Q: A tyrosine near the start of the target's chain lies in the binding site. What protein does it belong to?

A: A tRNA (guanine-N(1)-)-methyltransferase from Actinomycetota. The structures here, and the effect of every mutation, are computed predictions rather than measurements.

Q: The target sequence is MRIDVLTIFPDYLAPLGLSLPGRARTSGLIDVRVHDLRTWTHDRHRTVDDTPYGGGAGMVMRPEPWGEALDELVPADVVPPVLVVPSPAGRTLTQATARRLAELPWLLFACGRYEGIDQRVVDHAATRMPVEELSLGDYVVNGGEVAAMVMIEAVVRLLPGFMGNPASLDV

The starting minibinder, 64 residues long, is QRLGDRPILNPELRKAVEAADAATRAMEEHGKATPKDQERLLRAYEEFKRPLKEIEEADRAERQ

A model of the two together, with the target as the first chain:
């Protein structure tokens, strides 16, 4: 399985290099690629967000870097990933959903801030690939990175022949 | 609804997710990933593996 993660905080995904996901990466069962959204900025300050005037909570993400990143990561001539968007407004992640995701060859996680990714980005992506807007339930996290790590761990544990698969624990 | 259709988040996993979220917020406030903030994130990350394994095992038992 290939897993791409698009984020403005790639260091938050460092735990995916350890324990279960780390062993899955070393064995070649998964290929995890973490991408810094700032790679697709063109201004001198590498701007990806806009803080609300008056210093209010939250962040508004600019749509242009997201659109360019998705276009480069998912060329029109390939079988697309499922785009997973961690969002408090998304459908609650269930074990049944995690099993369905574990059957797919390619997931792309778009990790936004609390206010989320511009809906125009998500709507445009949906014309090119399946989109899953998912939440962890009645709990809201500050950014999508923590939710993405939970979702990735839940999916990876269900991959066949993996150490986290309970059917393979006995010996 | 089947047991596998229940939300994945449970009280123990929620606690670990809250700890990880607090660590990421501290990193943002500091403007950098300090060694202490990174340690908190790694500890929180290790805490949610056991609840996820338990949820997986319960779902497998239901489907058998």
């Amino acid at each position: 399985m290939r897993i791409d993660v698009l984020t403005i905080f790639p260091d938050y995904l460092a735990p995916l290099g350890l324990s279960l996901p780390g062993r899955a990466r070393t064995s070649g069962l998964i290929d995890v690629r973490v991408h810094d959204l700032r790679t697709w900025t063109h201004d001198r300050h590498r701007t990806v967000d806009d803080t609300p005037y008056g210093g209010g909570a939250g962040m508004v993400m600019r749509p242009e870097p997201w659109g360019e990143a998705l276009d480069e990561l998912v060329p029109a001539d390939v079988v697309p990933p499922v785009l997973v968007v961690p969002s408090p407004a998304g459908r609650t992640l269930t074990q049944a959903t995690a099993r369905r995701l574990a059957e797919l060859p390619w997931l792309l996680f778009a990790c936004g801030r609390y206010e989320g990714i511009d809906q125009r980005v998500v709507d445009h992506a949906a014309t090119r690939m399946p989109v899953e807007e998912l939440s962890l339930g009645d709990y809201v996290v500050n950014g999508g990175e923590v939710a993405a790590m939970v979702m990735i761990e839940a999916v990876v544990r269900l991959l066949p022949g993996f150490m986290g698969n309970p059917a393979s624990l006995d010996v | 609804q089947r047991l596998g259709d229940r939300p994945i988040l449970n009280p123990e996993l929620r606690k670990a997710v809250e700890a990880a979220d607090a660590a990421t917020r501290a990193m943002e406030e500091h403007g950098k990933a300090t060694p202490k903030d990174q340690e908190r994130l790694l500890r929180a990350y290790e805490e949610f593996k056991r609840p996820l394994k338990e949820i997986e095992e319960a779902d497998r038992a239901e489907r058998q």

How do they meet?

A: The binder's opening loop runs along target residues 92 to 96. Its first helix lies against the target's Tyr12 and the loop around Tyr139, and its second reaches from target Pro15 to Arg157 and Arg99. Each candidate carries mutations in the template, meaning the best binder so far.

Q: Tell me whether Leu42→Phe + Glu57→Phe leaves binding better or worse than the template's.

A: Far worse, by prediction. Leu42 rests against target Pro15 and Leu18, while Glu57 has no lasting contact. The candidate cannot be placed reliably on the target, so contacts offer no explanation.

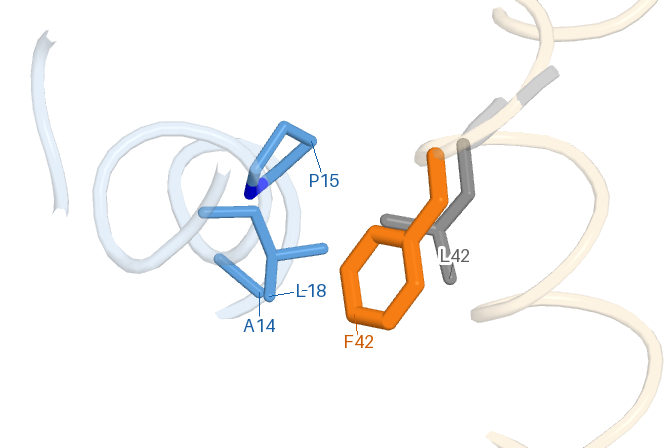
Leu42→Phe beside target Ala14, Pro15 and Leu18, with the old side chain gray, the new one orange and the target's residues blue. The close-ups each come from a single predicted structure, whose polar contacts are dashed; only those that persist from model to model count as bonds in the text.

Q: True or false: Ala20→Met + Lys53→Tyr would outperform the template.

A: False, a tie is predicted. Met20 meets target Val146 just as alanine does. The binder's new Tyr53 stays against target Arg157 and adds a hydrogen bond to Glu153, without evident benefit.

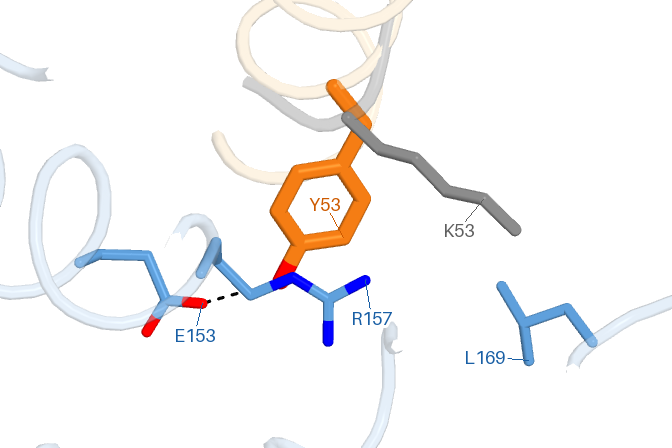
Lys53→Tyr near target Glu153 and Arg157.

Q: I'm deciding whether to order Ile8→Val + Leu41→Ile. Does it bind better or worse?

A: Worse; predicted binding drops. Ile41 keeps leucine's contacts with target Tyr12 and Pro15, but Val8 loses both the packing and the backbone hydrogen bond with target Leu93. The binder shifts and Pro7 leaves target Thr92, suggesting a loosened opening loop.

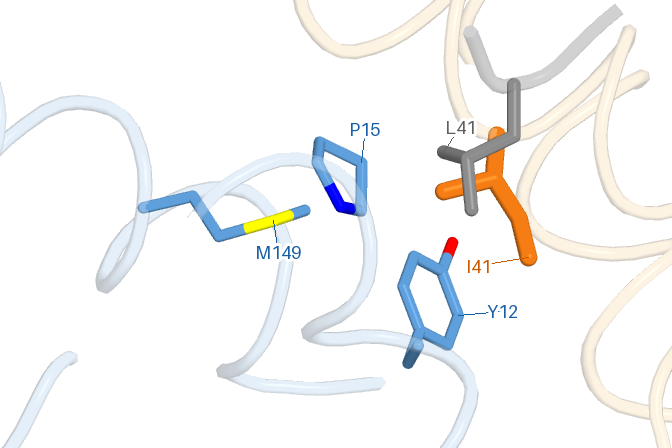
Leu41→Ile near target Tyr12 and Pro15.

Q: What happens to binding with Ile8→Tyr + Glu56→Asp?

A: It probably deteriorates. Tyr8 also loses target Leu93, and the binder shifts again. The shorter Asp56 keeps the salt bridge to target Arg157 but no longer reaches Leu158. Both a smaller and a larger residue at position 8 let go, hinting that isoleucine fits particularly well, though neither is tested alone.

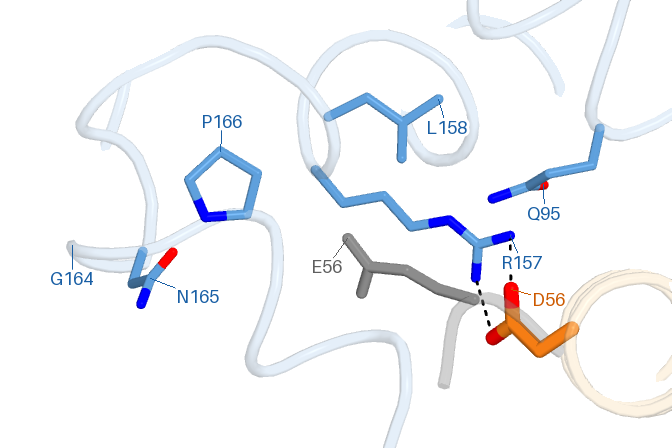
Glu56→Asp near target Arg157 and Leu158.

Q: Is the interaction likely to be reinforced by Glu28→Gln?

A: No, likely undermined. Gln28, in the first helix, still touches target Phe9 but gives up the salt bridge to Arg113 and the hydrogen bond to Asn142. The two side chains are nearly the same shape, so the negative charge seems to matter.

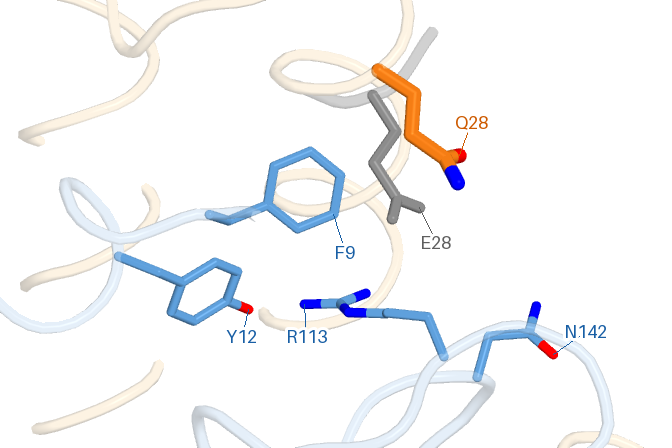
Glu28→Gln among target Phe9, Arg113 and Asn142.

Q: Does Leu42→Phe + Asp59→Gln leave binding better or worse?

A: Better, by prediction, and this becomes the template. The broader Phe42 covers target Ala14 as well as Pro15 and Leu18. Gln59 trades a salt bridge with target Arg99 for packing against Gln95, Arg99 and Leu158. Since Phe42 is accepted here, Phe57 looks the likelier problem in the first candidate.

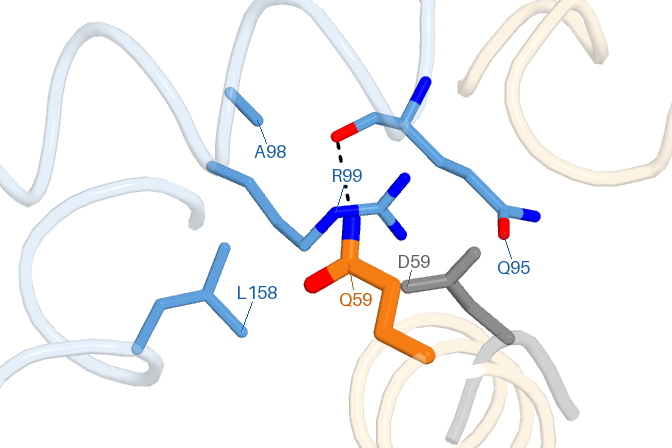
Asp59→Gln near target Gln95, Arg99 and Leu158.

Q: True or false: Tyr45→Gln + Phe48→Ala would outperform the template.

A: False, it is predicted to fall far short, with no dependable placement on the target. In the template's second helix, Tyr45 covers target Pro15, Leu16 and Met149 and hydrogen-bonds to Glu153, while Phe48 rests on Val150. Removing both rings plausibly hollows out the hydrophobic center of the interface.

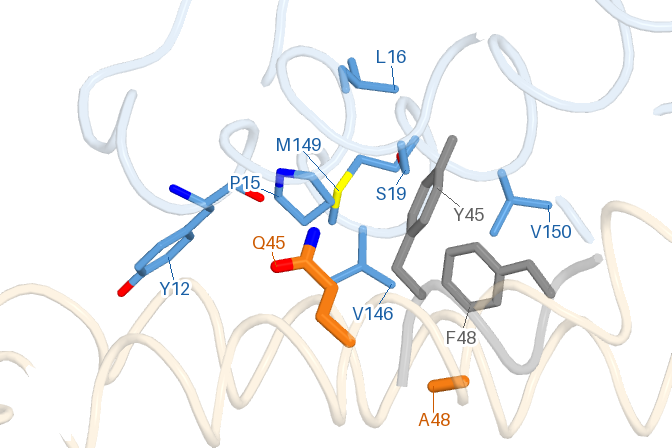
Tyr45→Gln + Phe48→Ala laid onto the template's pose, near target Pro15, Met149 and Val150.

Q: If I order Leu3→Ile + Leu52→Val, should I expect better or worse binding?

A: Much worse, the prediction says. Leu3 only grazes target Gln95, and Ile3 has no lasting contact. Leu52 sits against target Glu153 and Ala154, whereas Val52 meets Arg157 instead. Valine is shorter and less comfortable in a helix, which may contribute.

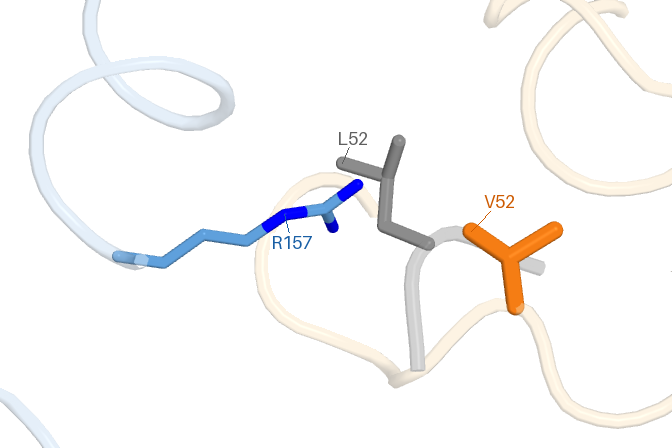
Leu52→Val near target Arg157, with the old binder laid onto the new pose.

Q: What happens when the binder carries Arg25→Pro + Glu28→Arg?

A: Binding probably deteriorates sharply. Pro25 touches target Tyr12 but loses arginine's hydrogen bond to Asn142, and proline tends to disrupt a helix. Arg28 cannot form the salt bridge with target Arg113, having the same charge. Either mutation could be responsible.

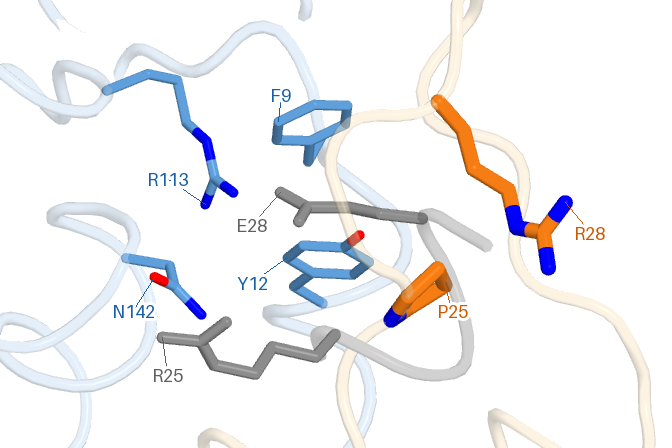
Arg25→Pro + Glu28→Arg near target Tyr12, Arg113 and Asn142.

Q: Is the interaction likely to be reinforced by Val17→Ile + Gln59→Asn?

A: No, likely left as is. Ile17 keeps target Leu136 and exchanges Tyr139 for Val150, so it stays in hydrophobic company. The shorter Asn59 only brushes target Arg99.

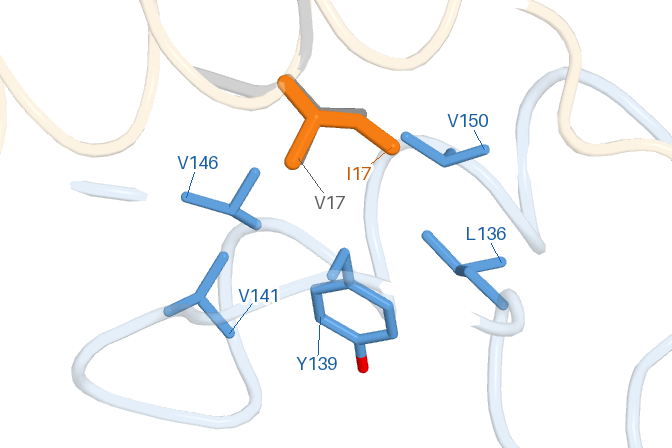
Val17→Ile among target Leu136, Tyr139 and Val150.

Q: Tell me whether Gln59→Asp leaves binding better or worse.

A: Worse, by prediction. Asp59 regains the salt bridge with target Arg99 but loses Leu158, and Tyr45 leaves target Ser19. Glutamine is favored in this template, so it probably contributed to the earlier gain.

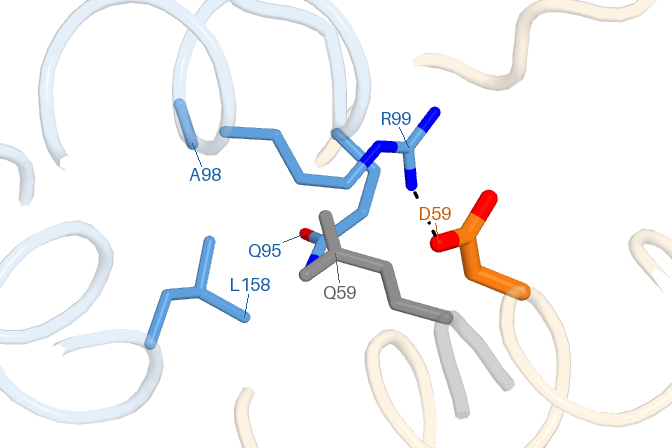
Gln59→Asp near target Gln95, Arg99 and Leu158.

Q: True or false: Met27→Val + Ile55→His would outperform the template.

A: False, the two are expected to tie. Val27 still touches target Tyr12, and His55 still touches Gln95. Both positions appear to tolerate some change in size or polarity.

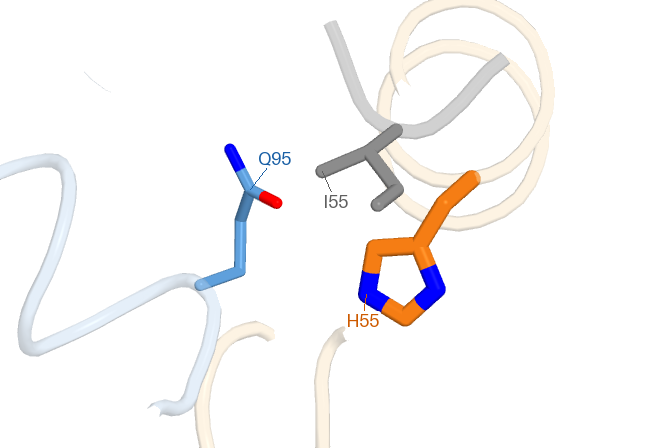
Ile55→His beside target Gln95.

Q: I'm considering ordering Pro7→Lys. Does it bind better or worse?

A: Far worse; predicted binding drops steeply, and the candidate finds no trustworthy position on the target. Pro7 rests on target Thr92. Its ring restricts the backbone, which may hold the loop in shape for Ile8 to pair with target Leu93.

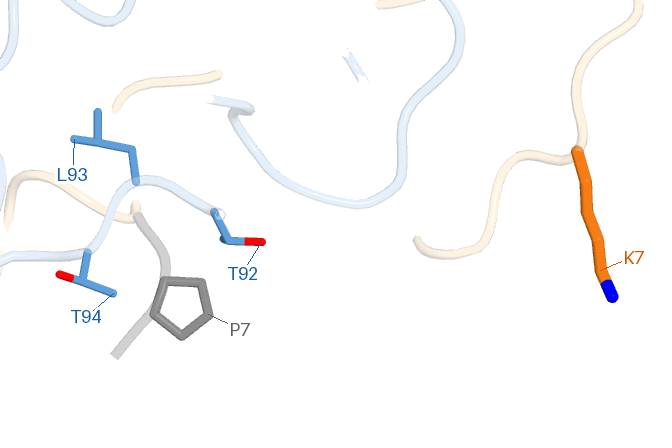
Pro7→Lys laid onto the template's pose, near target Thr92, Leu93 and Thr94.

Q: What happens to binding with Asp5→Thr + Thr24→Val?

A: It probably deteriorates a great deal. Position 5 loses a faint contact with target Thr94. Val24 packs against target Phe9 and Tyr12, but the hydrogen bond with Tyr12 is gone. The binder shifts, and its opening loop loses its backbone bonds to target Leu93 and Ala96. Either mutation might set this off.

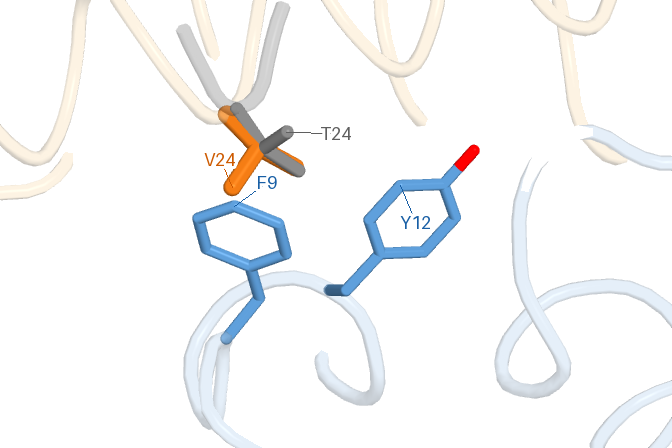
Thr24→Val near target Phe9 and Tyr12, with the old binder laid onto the new pose.

Q: Is the interaction likely to be reinforced by Asp21→Ile + Lys49→Gln?

A: Yes, likely reinforced, and this is the new template. Ile21 gives up a hydrogen bond to the backbone of target Asn142 but nestles against Val141 and Val146, a natural setting for a nonpolar side chain. Gln49 hydrogen-bonds to target Glu153 and Arg157, which lysine only skims. The two contributions cannot be separated.

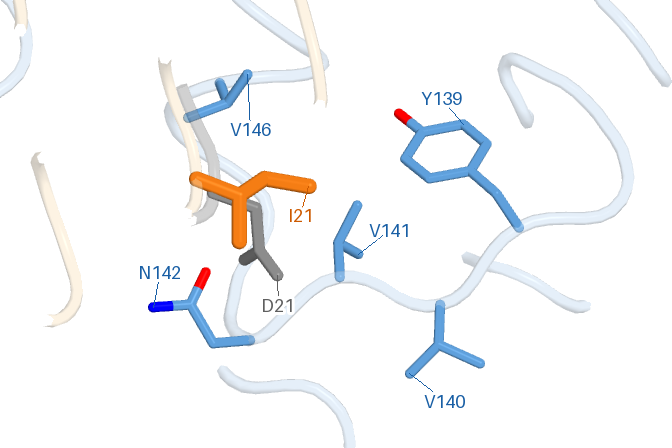
Asp21→Ile near target Val141, Asn142 and Val146.

Q: On this template, does Gln59→Asp leave binding better or worse?

A: Far better, by prediction, so it is carried forward. A hydrogen bond to target Arg99 becomes a salt bridge. Gly4 also gains a backbone bond with target Gln95, and Phe48 reaches Met149. The same salt bridge formed when this mutation lost earlier, so it cannot be the whole explanation. The effect evidently depends on what occupies positions 21 and 49.

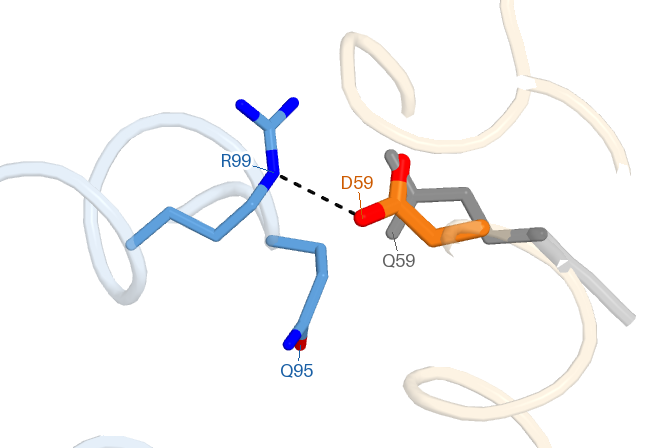
Gln59→Asp beside target Gln95 and Arg99.

Q: True or false: Gln49→Arg would outperform the template.

A: False, they are predicted to tie. Arg49 loses the hydrogen bond to target Glu153 and only brushes Arg157 and Val171, so that bond appears dispensable here.

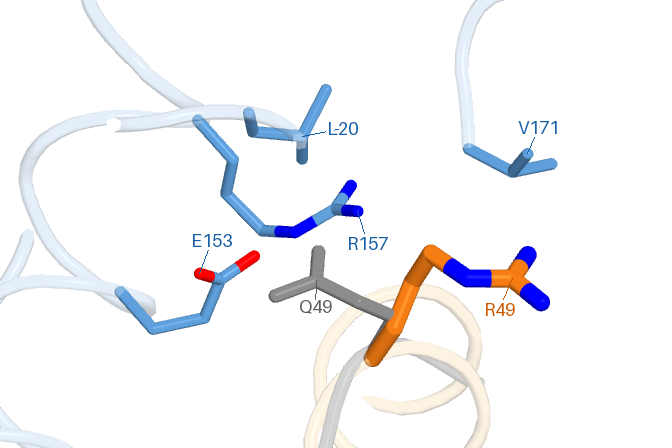
Gln49→Arg near target Glu153, Arg157 and Val171.

Q: Suppose I order Ile21→Asp + Phe42→His. Is binding better or worse?

A: Neither, it is expected to be about the same. Asp21 exchanges target Val141 and Val146 for Asn142, and His42 retains only target Leu18. The contacts don't explain why the lost hydrophobic packing costs so little, but neither Ile21 nor Phe42 looks essential.

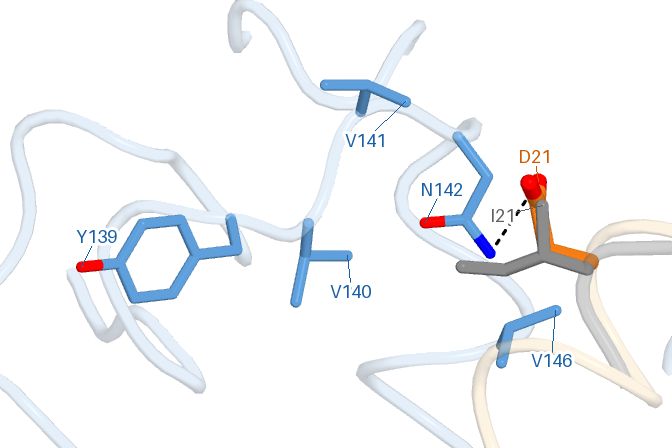
Ile21→Asp near target Val141, Asn142 and Val146.

Q: What happens to binding with Glu18→Lys + Ala20→Arg?

A: It probably deteriorates badly. Position 18 has no lasting contact before or after. Arg20 lies against target Val146 and Met149, while Tyr45 loses Met149. Methionine was tolerated at position 20, so charge in a hydrophobic spot is a likelier problem than bulk alone, though the charge reversal at 18 may also count.

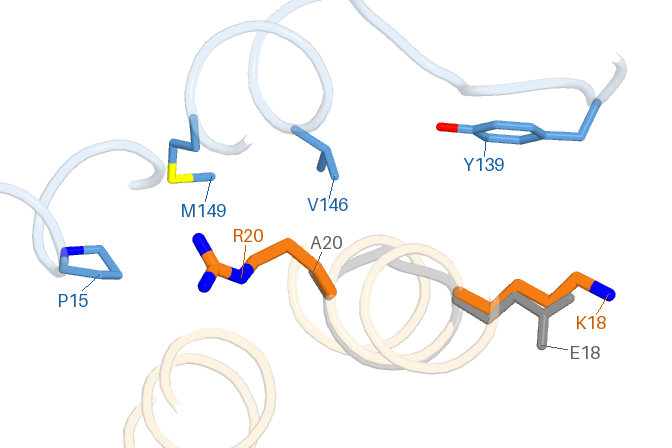
Glu18→Lys + Ala20→Arg near target Tyr139, Val146 and Met149.

Q: Which design comes out best?

A: The one carrying Asp21→Ile + Leu42→Phe + Lys49→Gln, with position 59 back at its original aspartate. It is predicted to bind far better than the start, with a confidently modelled interface.

Its sequence is QRLGDRPILNPELRKAVEAAIAATRAMEEHGKATPKDQERLFRAYEEFQRPLKEIEEADRAERQ

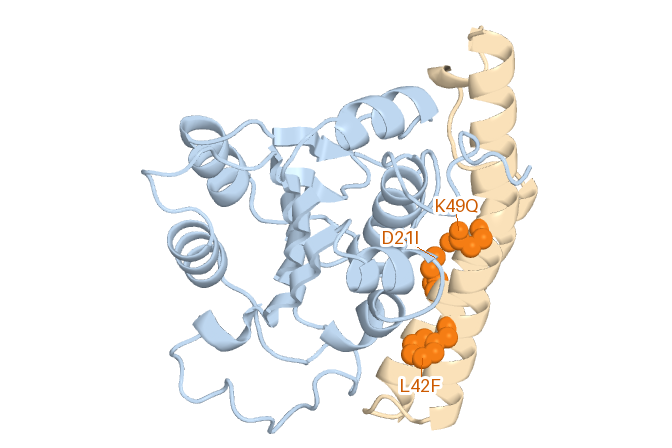
The final complex, with the target pale blue, the binder pale orange and the side chains that differ from the start as orange spheres.

Q: What does this target want from a binder?

A: The predictions favor an opening loop that pairs its backbone with target Leu93 and Ala96, with Pro7 and Ile8 kept in place. They favor a hydrophobic center, with rings at binder positions 45 and 48 over target Pro15, Met149 and Val150, and leucine at 52 against Ala154. Much of this evidence comes from paired mutations.

In the first helix, they favor an uncharged residue at 20, threonine at 24 beside target Tyr12, and glutamate at 28 facing target Arg113. Aspartate at 59, opposite target Arg99, is preferred alongside Ile21 and Gln49, but glutamine does better with Asp21 and Lys49. Positions 21, 27, 42, 49 and 55 allow some variety.

The predictions argue against loosening the opening loop, stripping the central rings or removing the negative charge at 28. They also suggest avoiding proline within the first helix and a charge against the target's hydrophobic patch.